The target was an L,D-transpeptidase family protein from Lactiplantibacillus plantarum. Its binding site consisted mostly of loops, in which acidic and other polar side chains lay among a few aromatic ones.

Target sequence: MEWPVKAKAATPSEATLVSRMRVSKKAQQIVTVIQNGSSTATLKLWQKTNRGWKNTLTSASRIGAAGIGNSHEGSSTTPKGVYHLSFAFGKAASARTSGMAYRQINRKSYWIEDPHDRQYNTWQNRNWANNKNEHLIDYTKAAPHNQYQLAIVMDNHGQHNGSGFFIHVKNQWATAGCVSINYNDVRTLLSRLGTKAYVVDVQNRAQLQNY

Starting minibinder, 94 residues: SELEAAKRELMRLARAALKNAKTDEEFDAAMDEIMAFLRELGQAFEEPVKQLRKALYAAHDRRQASGGRDPEQERRDHEFVMGIIRNKFEQLAQ

Backbone model:
Amino acid sequence: MEWPVKAKAATPSEATLVSRMRVSKKAQQIVTVIQNGSSTATLKLWQKTNRGWKNTLTSASRIGAAGIGNSHEGSSTTPKGVYHLSFAFGKAASARTSGMAYRQINRKSYWIEDPHDRQYNTWQNRNWANNKNEHLIDYTKAAPHNQYQLAIVMDNHGQHNGSGFFIHVKNQWATAGCVSINYNDVRTLLSRLGTKAYVVDVQNRAQLQNY
Amino acid sequence: SELEAAKRELMRLARAALKNAKTDEEFDAAMDEIMAFLRELGQAFEEPVKQLRKALYAAHDRRQASGGRDPEQERRDHEFVMGIIRNKFEQLAQ
Repeated sequence: MEWPVKAKAATPSEATLVSRMRVSKKAQQIVTVIQNGSSTATLKLWQKTNRGWKNTLTSASRIGAAGIGNSHEGSSTTPKGVYHLSFAFGKAASARTSGMAYRQINRKSYWIEDPHDRQYNTWQNRNWANNKNEHLIDYTKAAPHNQYQLAIVMDNHGQHNGSGFFIHVKNQWATAGCVSINYNDVRTLLSRLGTKAYVVDVQNRAQLQNY
Repeated sequence: SELEAAKRELMRLARAALKNAKTDEEFDAAMDEIMAFLRELGQAFEEPVKQLRKALYAAHDRRQASGGRDPEQERRDHEFVMGIIRNKFEQLAQ
């Protein structure tokens, strides 16, 4: 057995840190989003195998304009912490997943982002909703309005830290708090997600130890 | 330039919304005006809409909750909104 000095001197690998997360006991997939600039991050997909956690996707990400941190409605901040990836949505009638549910966007599809609405922070079908809410079909067009060609919900219900947090298709811009990666990487990510998938958003790798 | 004039007009509309709208109805009307202006800008300003929309409504809601009695928070909210506009136009200029 090596002396404790070697153990203290080594910064654990990201794979080791992921394996030690509390959520790793129940997760089959963990997405890490680690900030590396003011509004940029690296996204990685970790999949549980019989030999441990394996990195199966790495993607350059745009995150909230204010970075990762303690978010609230309108803060342009990507919410720090661990969130269940609850379902996906997009333009196409269907999408390939490993068990994650998928919903097709239509002209009545809204994400309710009005904090005074009883259906706050949920998907709803409505004939109309005011400017506080997101009309999802508006972002199923060609670039630069293609953010919701494919997206995955980061479920922060009950956290009181804002609304409408997704992993979605990126463009050249920072987001209002979502995590964004290129289209092909969203497709690949979704194809590997099931019902026990989580994302962790942190400002640096060491912070994974807190979750 | 056309881009600089658009920035100044958007900042004027946002400032007016934050300072002049005293009711939710007045703010919604101001937001309709801002959204119409952003639509006129077309491809030049499409992505910032979500950031700006959320920031403006959050600022309005905080002012309503405080009854206008937290001027330091209102100043911080104003600067945050203007920063969003400035940053997006800087990115567009590149």

The binder's third helix initially made most of the contacts, facing target residues that included Glu73, Glu113, Asn131 and Glu134, with His145 and Trp173 also engaged. All structures and binding outcomes were computed predictions, not measurements. Each round tested replacements on the best design so far, called the working design.

## Round 1

Q43S/E46Q, compared with the starting design, was predicted to enhance affinity. In the binder's loop before helix 3, Ser43 gained a light contact with target Pro144 and His145, while Gln46 still lay against His145 without the glutamate's hydrogen bond. These small shifts did not clearly explain the gain. Both replacements were carried forward.

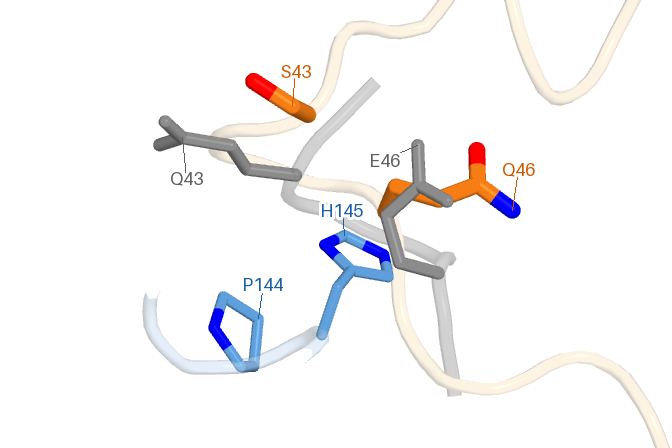
Q43S/E46Q beside target Pro144 and His145, with old side chains gray, new ones orange and target residues blue. In every panel, a dashed line is a polar contact in that particular model; a bond that most other predictions lack is treated as absent in the text.

## Round 2

Carrying P48Y/Q51H, the binder was expected to bind far more weakly than the working design. Neither proline nor tyrosine at position 48 made steady contact. Gln51 had hydrogen-bonded to the backbone of target Ala174 and rested against Thr175 and Ala176, whereas histidine kept only Ala176, suggesting a poorer fit to that loop.

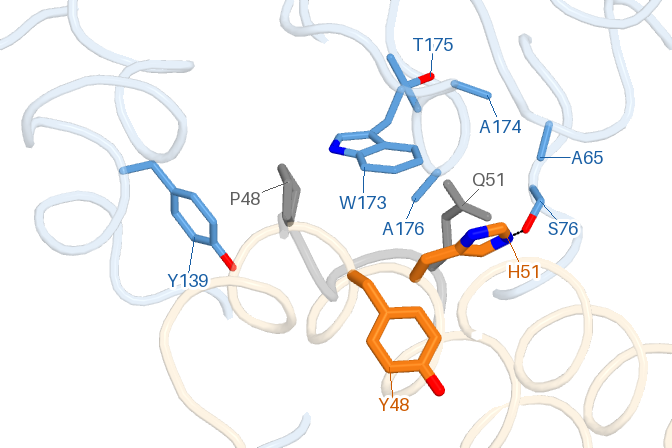
P48Y/Q51H with target Trp173, Ala174, Thr175 and Ala176.

## Round 3

Modelling placed S43L/E47P/Q51M above the working design. Leu43 made no steady contact, but Pro47 reached target Gln147 and Asn171 as well as Trp173. Met51 exchanged a hydrogen bond for broader packing that now included target Ala65 and Ser76. Better surface coverage may have been responsible, and all three replacements were kept.

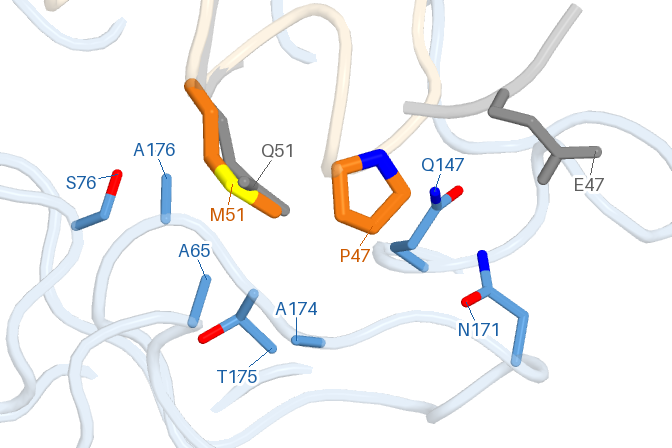
E47P/Q51M with target Ala65, Ser76, Gln147 and Asn171.

## Round 4

The predicted effect of K50Y/K88W was weaker binding. Lys50, in helix 3, had formed a salt bridge with target Glu134 and hydrogen bonds with Tyr148 and the Gly164 backbone. Tyrosine hydrogen-bonded to target Glu113 and Glu134 but offered them no positive charge. Closer packing of Trp88 against target Trp173 apparently did not compensate.

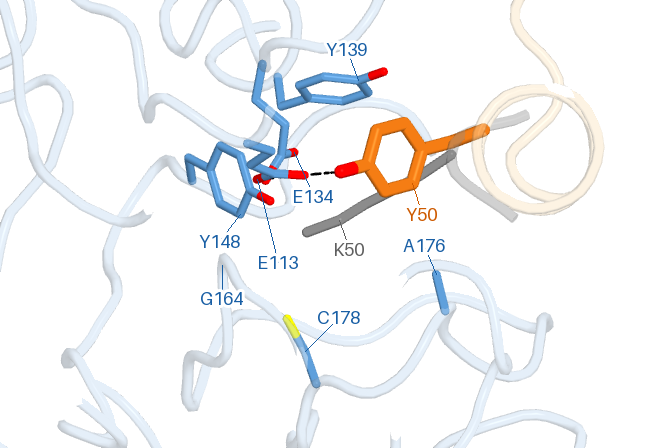
K50Y among target Glu113, Glu134, Tyr148 and Gly164.

## Round 5

K50E/R53F/L92R was predicted to reduce affinity greatly, and no reliable bound arrangement emerged. Leu92 had made no steady contact, but Lys50 and Arg53 had paired with target Glu134 and Glu113. Removing both cations and adding a carboxylate plausibly turned attraction into repulsion.

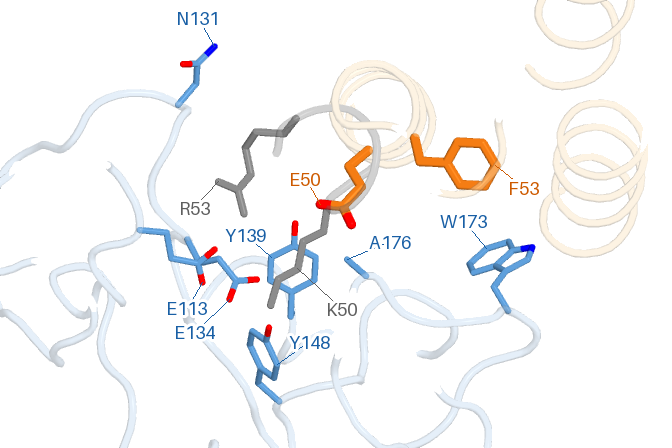
K50E/R53F with target Glu113, Asn131 and Glu134.

## Round 6

With D32L/K50V/A55N, the binder was predicted to be much weaker and could not be placed with confidence. Ala55 had only grazed target Gly74. The likelier costs were the Lys50 salt bridge and the hydrogen bond from Asp32 to target Asn131, neither of which an aliphatic side chain could supply.

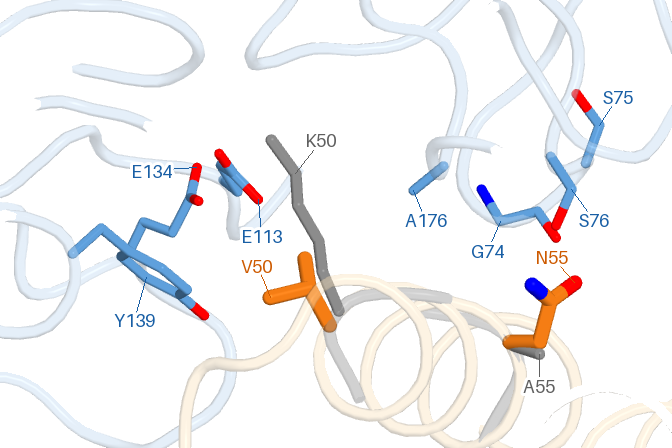
K50V/A55N laid onto the earlier design's pose, near target Gly74 and Glu134.

## Round 7

The prediction for K50H/K54N/A55Y fell far below the working design, leaving the binding geometry uncertain. Lys54 had bridged target Glu73 and Glu113, so two lysines facing acidic residues gave way to shorter, largely neutral side chains. Tyr55 may also have crowded target Gly74.

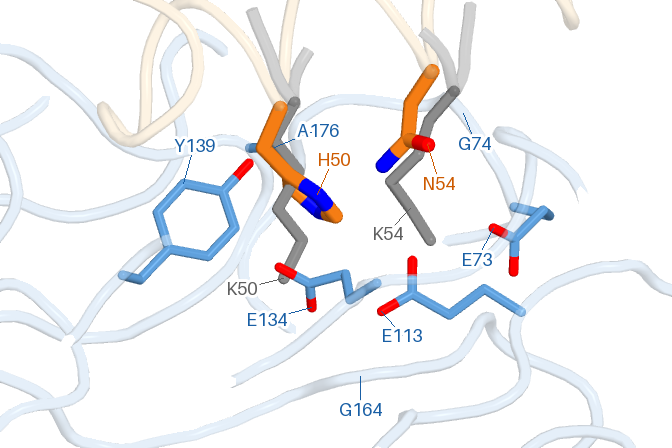
K50H/K54N with target Glu73, Glu113 and Glu134.

## Round 8

Q46G/K50F was expected to make binding much weaker, and yielded no dependable complex. Glycine removed the side chain that had rested on target His145. Phenylalanine presumably left target Glu134 and Tyr148 without their polar partner.

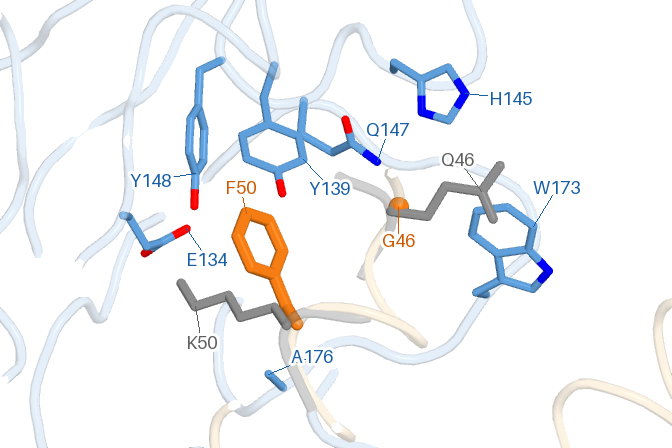
Q46G/K50F with target Glu134, His145 and Tyr148.

## Round 9

D28E/F45E was predicted to reduce affinity. In helix 2, Glu28 shifted its hydrogen bonding from target Asn130 to Asn131. In the loop, Glu45 kept the phenylalanine's contacts with target Asp138 and Tyr139 and added others, including a salt bridge to Lys141. These gains may have been outweighed by placing an acid near Asp138, or by the packing lost at binder Met35 and Phe80.

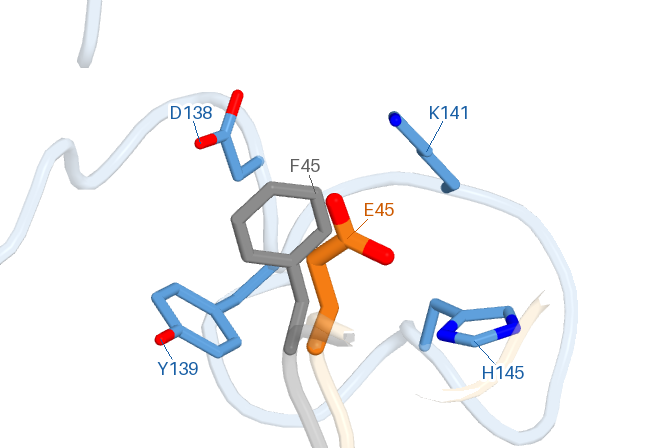
F45E beside target Asp138, Tyr139, Lys141 and His145.

## Round 10

Bearing P47Y/Y57H, the binder was expected to bind far less tightly. Tyr47 lost the proline's packing against target Gln147, Asn171 and Trp173, perhaps because the ring was too bulky for the start of helix 3. His57 still lay against target Lys132, but replaced the tyrosine's packing on Asn131 with a hydrogen bond.

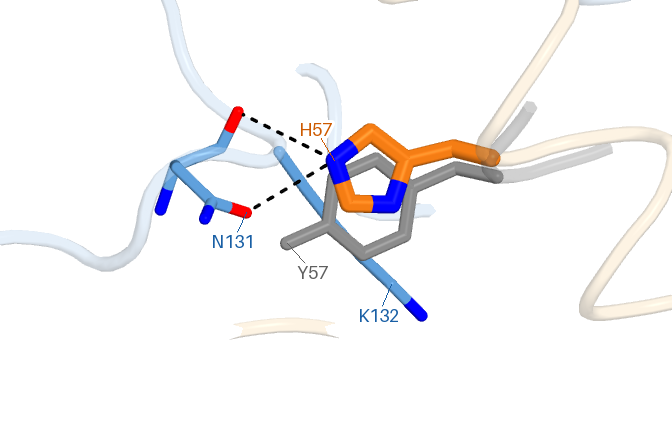
Y57H beside target Asn131 and Lys132.

## Round 11

Computation ranked R53L/I84V far below the working design. Arg53 had paired with target Glu113 and hydrogen-bonded to the backbones of Asn131 and Lys132. Leucine, lacking both charge and side-chain donors, merely brushed Asn131. This seemed a larger loss than the faint contact with target Ser76 given up by Val84.

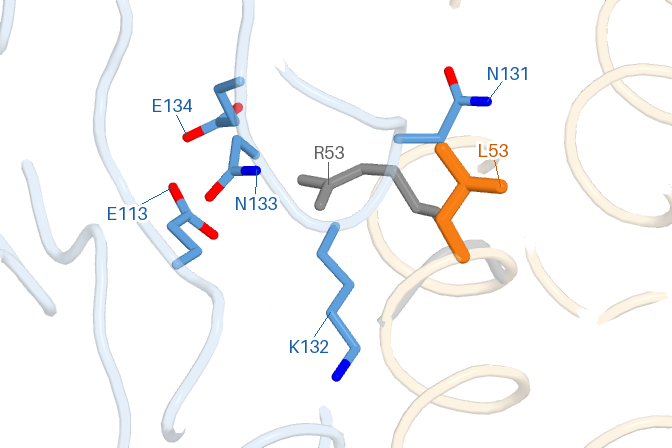
R53L with target Glu113, Asn131 and Lys132.

## Round 12

The computed result of A44Y/D61Q was much weaker binding. Tyr44 gained a contact with target Asp138, while Gln61 lost the aspartate's salt bridge to target Lys132 and only skimmed His116. That charge pair may have secured the far end of helix 3.

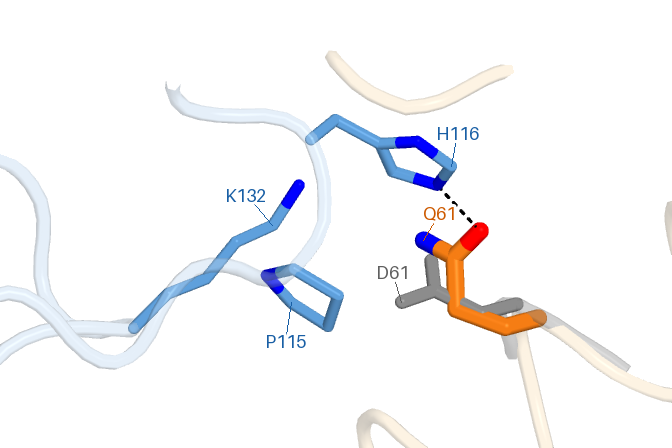
D61Q near target Pro115, His116 and Lys132.

## Round 13

D28E/F45E/F80H was predicted to lower affinity sharply. Glu28 behaved as in round 9, but Glu45 now sat near the like charge of target Asp138 without bridging to Lys141. His80 traded packing on target Ser75 for a hydrogen bond to the Gly74 backbone, and binder Arg53 lost its salt bridge. As the only addition to round 9, F80H appeared to deepen the loss.

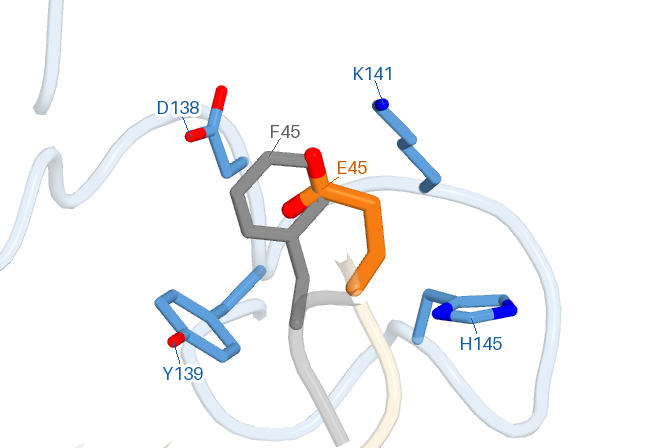
F45E with target Asp138, Tyr139, Lys141 and His145.

## Round 14

Carrying D32L/K54Y, the binder was predicted to be far weaker, and its position on the target was unresolved. Tyrosine could not reproduce the lysine's salt bridges to target Glu73 and Glu113, nor leucine the aspartate's hydrogen bond to target Asn131.

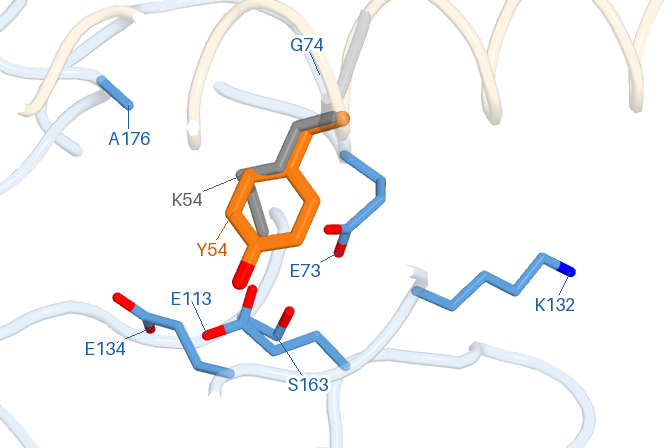
K54Y laid onto the earlier design's pose, near target Glu73, Glu113 and Ser163.

## Round 15

Modelling put D32K/K54H far below the working design, again without a trustworthy complex. Histidine was probably too short and too weakly charged to span target Glu73 and Glu113. A new lysine in helix 2, replacing the aspartate that had bonded to target Asn131, was evidently no substitute.

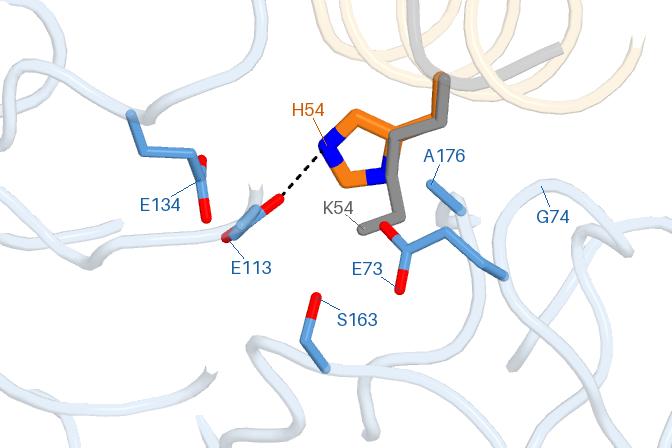
K54H with target Glu73, Glu113 and Ser163.

## Round 16

The expected effect of K54L/Q91G was weaker binding. Leu54 stayed loosely beside target Glu73 and Glu113 but lost both salt bridges and the hydrogen bonds to Ser163. In helix 4, Gly91 kept little of the glutamine's contact with target Trp173. Either loss could have contributed.

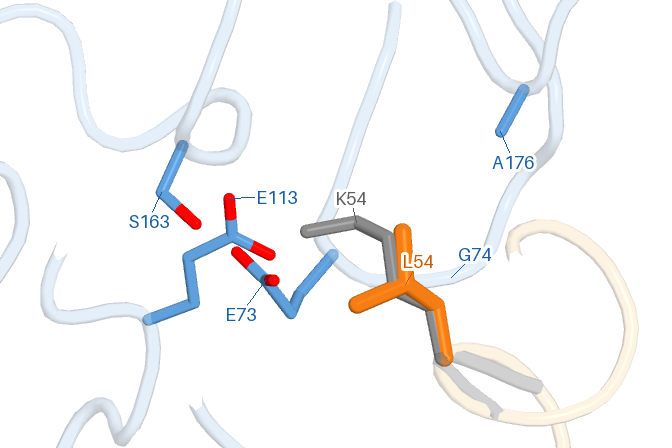
K54L among target Glu73, Gly74, Glu113 and Ser163.

## Round 17

P47D/M51Q was predicted to enhance affinity greatly. Asp47 hydrogen-bonded to target Gln147 and Asn171, where proline had only packed, and remained against Trp173. The restored Gln51 gave up the methionine's wider contacts for hydrogen bonds to the backbones of target Ala174 and Thr175. Binder Arg53 meanwhile switched its salt bridge from target Glu113 to Glu134. Polar partners seemed to suit these amides and backbone groups better than packing alone, although the replacements were not tested separately. Both were kept.

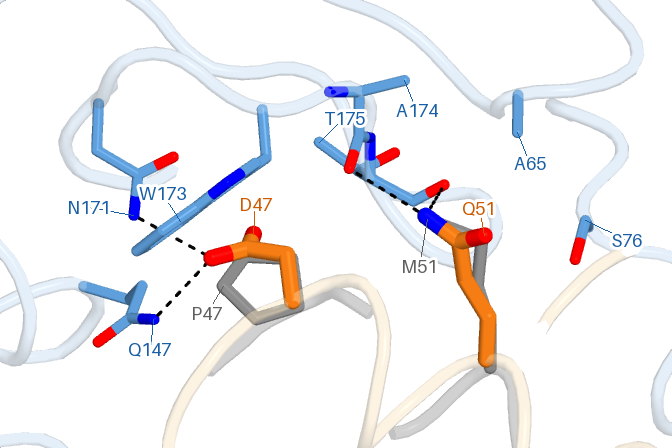
P47D/M51Q with target Gln147, Asn171, Trp173, Ala174 and Thr175.

## The final design and its interface

Round 17 gave the best design, which differed from the start by Q43L/E46Q/E47D and was predicted to bind far more strongly.

Final sequence: SELEAAKRELMRLARAALKNAKTDEEFDAAMDEIMAFLRELGLAFQDPVKQLRKALYAAHDRRQASGGRDPEQERRDHEFVMGIIRNKFEQLAQ

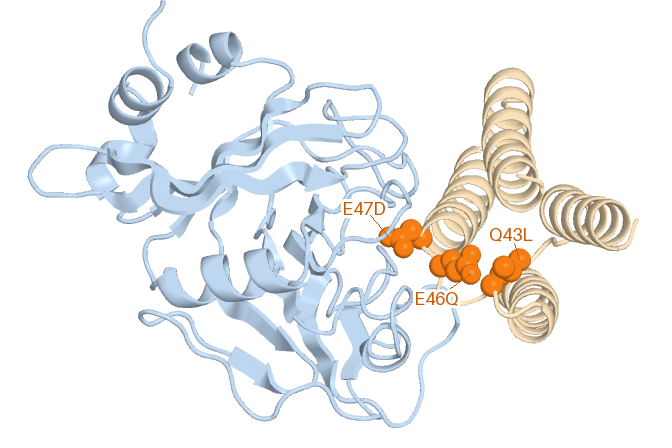
The final complex, with the target pale blue, the binder pale orange and side chains that differ from the start as orange spheres.

The predictions favored a binder whose third helix presented long, positive side chains, Lys50, Arg53 and Lys54, to target Glu113 and Glu134. They also favored Asp47 together with Gln51, hydrogen-bonding to target Gln147, Asn171 and the Ala174–Thr175 backbone. Around this core, the preferred binder kept Asp61 opposite target Lys132, Asp28 and Asp32 beside target Asn130 and Asn131, and aromatic packing through Phe45, Tyr57 and Phe80.

Because replacements came in groups, these assignments remained inferences. Still, every variant lacking one of the three central cations had lower predicted affinity, making their removal the clearest thing to avoid. The predictions also disfavored designs with an acid at binder position 45, a bulky aromatic ring at 47 or 51, or a neutral amide at 61.